Student: The target is UreD, a urease accessory protein from Cyanobacteriota. Its sequence is: MQRLNPWHGTCRLQFSADADTTHHQGGCTAPFKLMRAERGNDGRCELPLLHSAGGLVGGDQLSVDLELGRNSRALITSVAAQKVYGSIGRSRLHPKGTWANQSVSCRLGSNSDLEWLPQELVVYADALVEQSLDVQLADDASFLSAEIVRLGRTAAGEDLGQGCWRSAVSLRRIGENGTRWEQVDRLELSGDALHHRHGLNGDAVFGTLIWAAPAPLTNPTLKSLLTNARNDRAGLEGQMQCSRLEQGLIARYVGPSSRDARFWFSRIWARTRAQRQLSEPRIPRVWPLQEQPLRQQVFIENIASSNAATH

The starting design is a 71-residue minibinder: GKLKKYRIVVYYLKDGKLKSRVFKVKIDDEALDENIDEAFDKPAKKVIKYLKKKDPDAGILDVFLAPASSR

Folding the sequences together gives this model.
Amino acid sequence: MQRLNPWHGTCRLQFSADADTTHHQGGCTAPFKLMRAERGNDGRCELPLLHSAGGLVGGDQLSVDLELGRNSRALITSVAAQKVYGSIGRSRLHPKGTWANQSVSCRLGSNSDLEWLPQELVVYADALVEQSLDVQLADDASFLSAEIVRLGRTAAGEDLGQGCWRSAVSLRRIGENGTRWEQVDRLELSGDALHHRHGLNGDAVFGTLIWAAPAPLTNPTLKSLLTNARNDRAGLEGQMQCSRLEQGLIARYVGPSSRDARFWFSRIWARTRAQRQLSEPRIPRVWPLQEQPLRQQVFIENIASSNAATH
Amino acid sequence: GKLKKYRIVVYYLKDGKLKSRVFKVKIDDEALDENIDEAFDKPAKKVIKYLKKKDPDAGILDVFLAPASSR
């Protein structure tokens, strides 16, 4: 059903460091709500966002604006998977459907560190949605994001139908020597792309992890990081590839399992934290309690290595 | 503006496997700042056309711009 008056929700947050602890200010309008912030490892502000309307419909416009001050550290998550309902053919007023829009804009100050880890997006049949992510970073700022989209309610045999998902990502550093673009990405996937032999070939989950590191990585360090990320694919289903950025890495998932995409990205997330000399991430409270992507892999590998070492 | 070195990275599917390929390009930074979609679109289309001509079975999935590696 098409809303007569679509949501125009905003969430504007500012983060500031006081000694080694980050605090947030600002707020949200409906349908956004801020959940209780928690203090994470290394004084990180961990803040879950909730979309209280149960999903997006055509015409909805949601924006998240994040500003991280010097030395601040934040982890932003979402409470549940976000849904986008079909809009094509759902309303006499707009029979061809209307686009839902979700934008995230981030400005990261000197020595700041943002991790943007929403739950997955599920795009229903005949839905029209565009997501954008625009990040401006100081030269020594760190940005990590992992986003996962499922194209259709695949457990019910659903694909996108006539629907479409668009994604626009822009990352740039702003420093003494002007602007340096880290990544510009434009992507559009429709129902035809799901079943095309040379497209997604029926796999409905697409995921991307991006890490813009706070300092250049040496070639040996980056090679080791990429090798370890590739080994982290063990036991997971799907096609998983990662490659270097000038100052970071990118990882892509194409497959049937949003769980396995999340497991792989969580393993990479932990490795990027180690490279930043930060504590291993705690699994966000909003994730299912039975999912432990880091502990299961570590136990299996440690047991195998310990057995080999005792012989 | 000044032309700077970038790379365009193409992710594609071929024979059921996810692959990538890198192309070096020069783009005006000022043009990117002014209209990112327009400044990116032209070199991206050239890369897509070249790849489809050389490998017509490649199922192009994603095209993105990143700075040129110094390594």

Where does it sit?

Tutor: On a site made mostly of strands. The binder's third strand pairs with the target strand containing V184, its helices lie against target W181, V184 and R186, and its first two strands cover target Q241 and R252. All structures and binding outcomes here are computed, not measured.

Student: In the first trial, does L13->A/K17->R/F64->V give UreD a stronger partner than the starting baseline?

Tutor: No, a weaker one is predicted. In the baseline, binder L13 rests on target G199 and L200, K17 grazes target Q239, and F64 lies against target Q183, D185, L245 and I250. Shrinking two hydrophobic side chains may cost packing, but the variant cannot be placed reliably, so its contacts are unknown. The baseline stays.

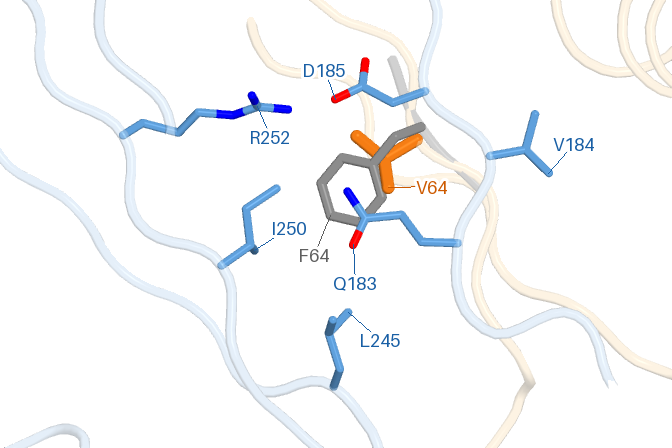
F64->V beside target Q183, D185, L245 and I250, with the old side chain gray, the new one orange and target residues blue. Throughout, dashed lines are the polar contacts of just the one model drawn; the discussion ignores those that don't recur across predictions.

Student: Is the L32->Y variant a tighter or a looser binder?

Tutor: Neither; predicted affinity about matches the baseline. In the first helix, leucine leans on target W181, whereas the bulkier tyrosine only brushes it, and binder D33 loses its hydrogen bond to that tryptophan. These losses seem to matter little. L32 stays.

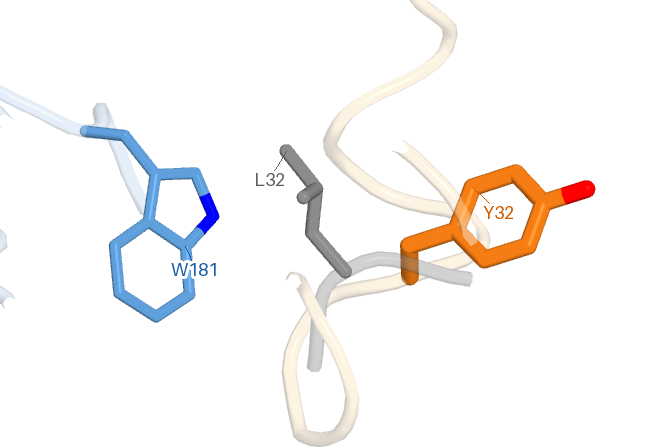
L32->Y beside target W181.

Student: Suppose I'm deciding whether to order R71->F. Does it bind better or worse?

Tutor: Far better, by prediction. The binder's terminal arginine sits near target R244, positive against positive. Phenylalanine instead packs against target S243 and I250 and forms a backbone hydrogen bond with R244. Binder S70 also gains contacts with target L245 and E246, although binder Y11 and F64 lose some of theirs. Trading repulsion for hydrophobic packing probably anchors the tail. This becomes the baseline.

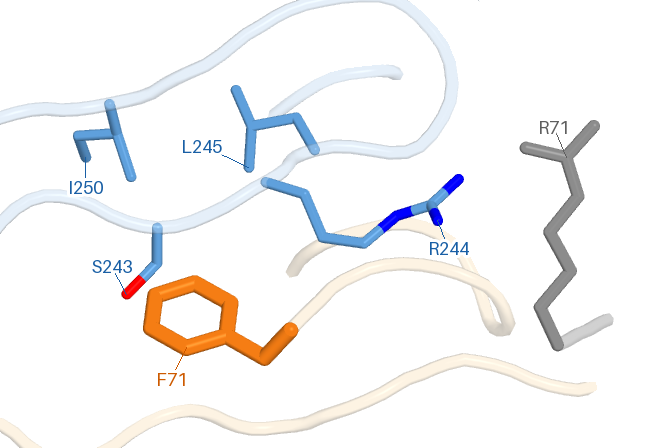
R71->F near target S243, R244, L245 and I250, with the old binder laid onto the new pose.

Student: Does L32->M leave binding unchanged?

Tutor: Yes, essentially unchanged in the prediction. Methionine, also flexible and nonpolar, lies against target W181 as leucine does. Binder D33 again loses its hydrogen bond there without evident cost. The baseline keeps leucine.

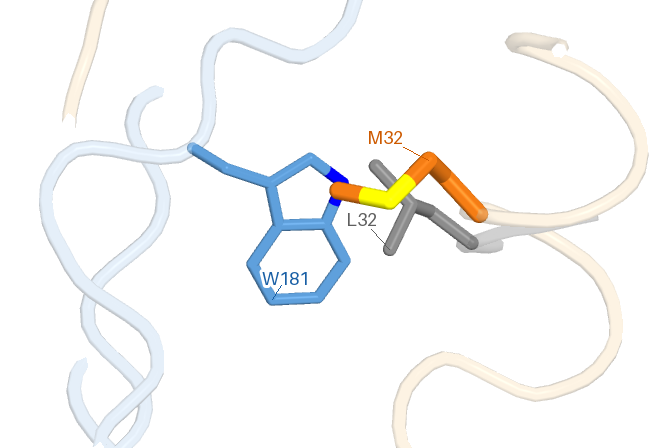
L32->M beside target W181.

Student: Does L18->F/F64->L disrupt association with the target?

Tutor: No, it is predicted to promote association. On the second strand, F18 keeps leucine's contacts with target Q239, Q241, R252 and V254, perhaps covering them more fully. On the third, L64 retains target Q183 and D185 but leaves I250. Binder V63 gains a backbone bond to target R186, binder L61 moves from target L200 to L189, and binder G59 loses its bond to target H198. Longer strand pairing may help, but neither mutation can be credited alone. Both carry forward.

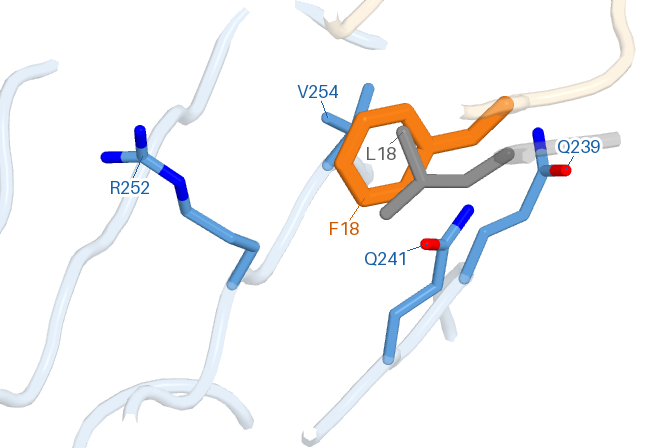
L18->F among target Q239, Q241, R252 and V254.

Student: Tell me whether Y11->F/D37->I/L64->P raises binding.

Tutor: It doesn't; it lowers predicted binding sharply, and the binder shifts. In the first strand, F11 adds target Q241 and I250 to tyrosine's contact with R252. But I37, in the second helix, replaces a salt bridge to target R186 with simple packing, and P64 leaves target Q183 and D185, only grazing E188. Proline lacks a backbone NH and fits strands poorly, so it is a plausible culprit, as is the lost charge pair. None is kept.

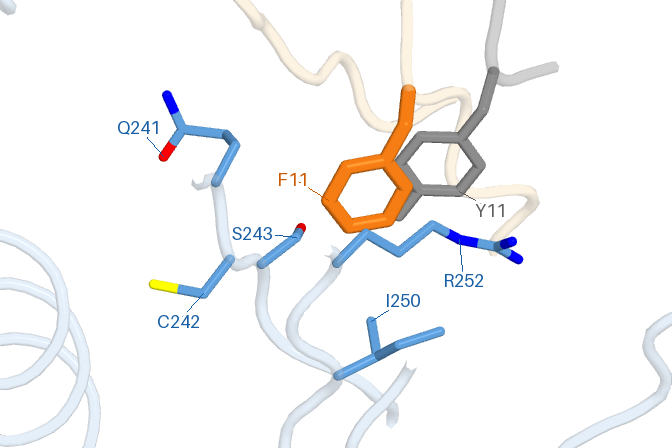
Y11->F near target Q241, S243, I250 and R252.

Student: Would L61->H/F71->H give UreD a stronger partner?

Tutor: No, a much weaker one is expected. H61 keeps leucine's contacts with target L189 and F206, adding L187 and a backbone bond to E188. H71, however, has no stable contact, giving up phenylalanine's hold on target S243, R244 and I250. The more polar ring probably fails to anchor the tail, though this trial doesn't separate the mutations. The baseline stands.

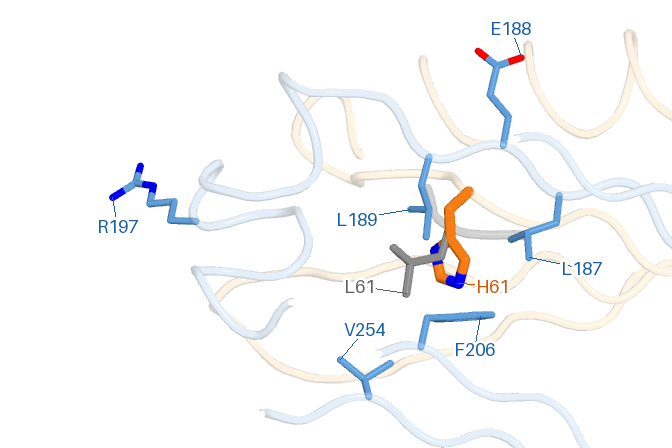
L61->H near target L187, E188, L189 and F206.

Student: Is F18->V/L32->Y/P67->H tighter or looser than the baseline?

Tutor: Much looser, as modelled. The smaller V18 no longer reaches target R252, Y32 has no lasting contact with target W181, and H67, on the third strand, trades target E182 and E246 for R180. Binder S20 and D33 lose hydrogen bonds too. Losses in several places may add up, and all three mutations are dropped.

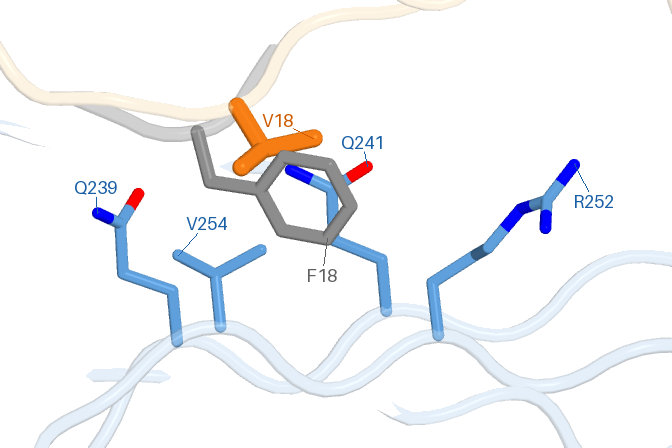
F18->V among target Q239, Q241, R252 and V254.

Student: If I order L64->Y/L65->V, should I expect better or worse binding?

Tutor: Far worse; predicted binding drops steeply. Y64 keeps leucine's partners, reaches target L245 and I250, and hydrogen-bonds to target S243. Meanwhile, binder F71 loses its S243 contact and its backbone bond to target R244. V65 keeps the backbone bond to target V184 but loses the packing. Tyrosine may be competing with the tail for the same patch, so one residue's new contacts can come at another's expense. Neither mutation is kept.

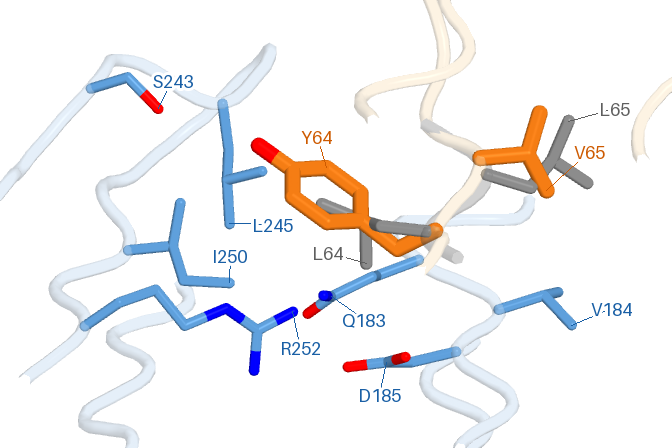
L64->Y/L65->V near target Q183, V184, D185, S243, L245 and I250.

Student: Does I36->V/L61->V/D62->S leave binding unchanged?

Tutor: No, computed binding goes up. Binder D62 forms a salt bridge with target R252 but sits close to the negative target D185. Neutral serine hydrogen-bonds to both, plausibly relieving repulsion. V61 still touches target L189 and F206 and adds a backbone bond to E188, while V36 preserves the second helix's packing against target W181 and V184. Their separate shares are unknown, and all three enter the baseline.

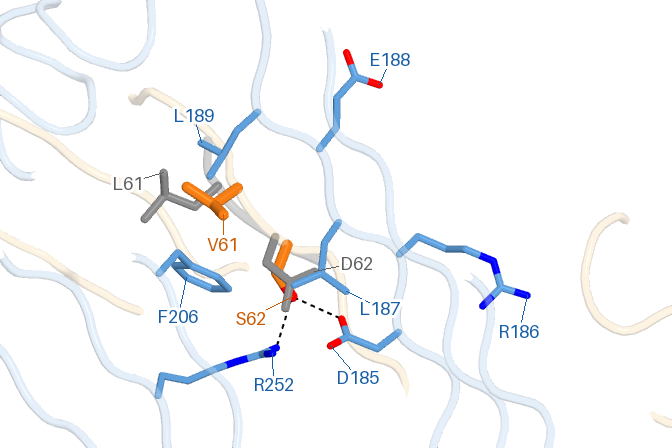
L61->V/D62->S near target D185, L187, E188, L189, F206 and R252.

Student: Does D33->N/S70->A disrupt association?

Tutor: No, modelled association is about the same. N33 retains the hydrogen bond to target W181 and also touches T179. A70 still rests on target L245 but, lacking a hydroxyl, loses the bond to the backbone of target E246. That bond looks dispensable, unless the mutations offset each other. The baseline stays.

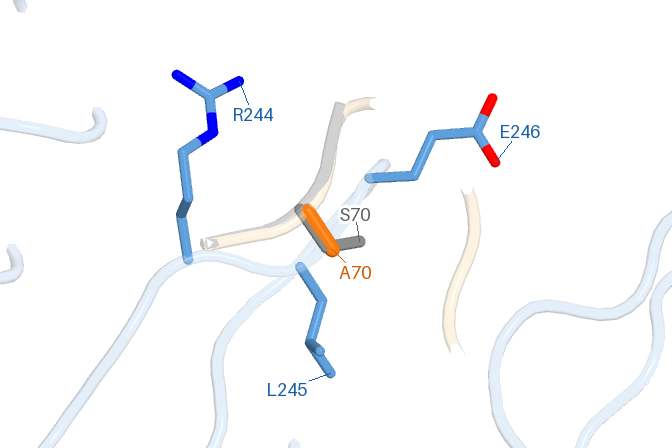
S70->A beside target R244, L245 and E246.

Student: Say whether K17->R/F18->I/F40->I raises binding.

Tutor: It doesn't; predicted binding is flat. R17 lies against target Q239, which lysine only skims. I18 keeps its backbone bonds but loses packing with target F206, Q241 and R252. In the second helix, I40 just brushes target V184, where phenylalanine covers both V184 and R186. The contacts don't explain why these losses cost so little. Nothing carries forward.

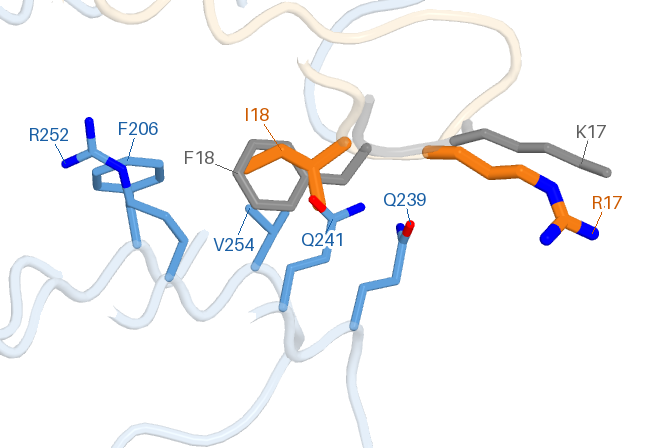
K17->R/F18->I near target F206, Q239, Q241, R252 and V254.

Student: Does G59->T/L65->V make a stronger partner?

Tutor: No, an equivalent one in the prediction. Binder G59 grazes target H198, whereas threonine meets target A193, and binder D15 and D57 let go of H198. V65 again keeps only its backbone bond to target V184. Its tolerance here points toward Y64 as the earlier problem, although the backgrounds differ. The baseline is retained.

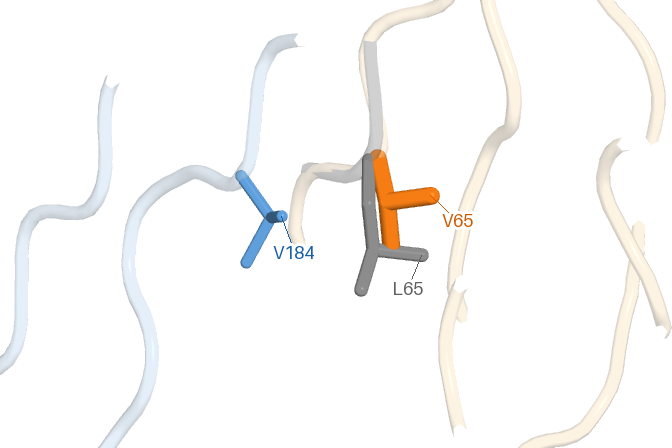
L65->V beside target V184.

Student: And is L13->F/F18->L/S69->P tighter or looser?

Tutor: Neither; expected affinity is close to the baseline's. F13 adds target H198 and F206 to leucine's contacts, while L18 gives up packing with target F206 and Q239. P69 loses serine's faint touch on target R244 and E246, and binder S70 and F71 shed some contacts. Gains and losses may cancel, and these mutations are left out.

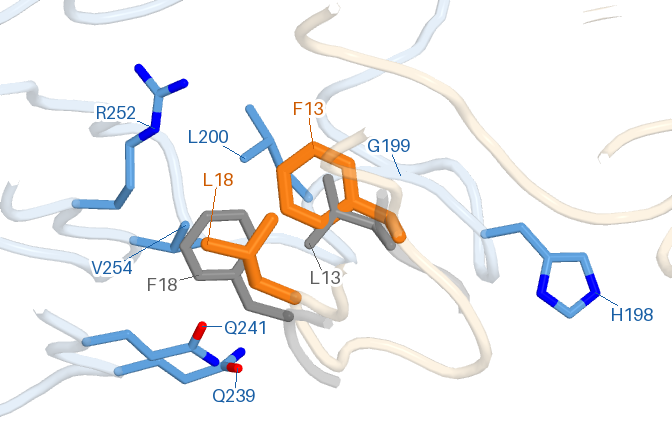
L13->F/F18->L near target H198, G199, L200, Q239, R252 and V254.

Student: Which design is best overall?

Tutor: The one carrying L18->F/I36->V/L61->V/D62->S/F64->L/R71->F. It is predicted to bind far better than the start, with a confidently modelled interface. Its sequence is: GKLKKYRIVVYYLKDGKFKSRVFKVKIDDEALDENVDEAFDKPAKKVIKYLKKKDPDAGIVSVLLAPASSF

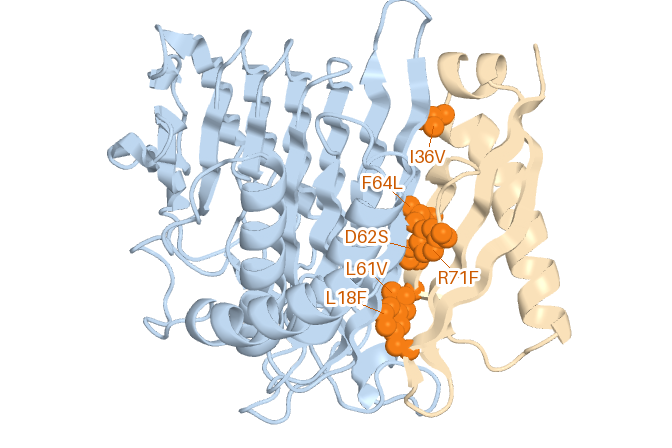
The final complex, with the target pale blue, the binder pale orange and side chains that differ from the start as orange spheres.

Student: So what does this target want from a binder?

Tutor: The predictions most clearly favor phenylalanine over arginine at binder position 71, against target S243, L245 and I250. They also favor a third strand paired with target V184, R186 and E188, carrying valine at 61, a small neutral hydrogen-bonding residue at 62 and leucine at 64, though those choices come from combined mutations.

Hydrophobic binder residues 13 and 18 cover the area around target V254, with phenylalanine at 18 in the best design and leucine or isoleucine tolerated in some combinations. The helices offer nonpolar side chains to target W181 and V184, and D37 to target R186. The predictions argue against like charges near target R244 or D185 and, more tentatively, against histidine at binder position 71, valine at 18, and proline or tyrosine at 64.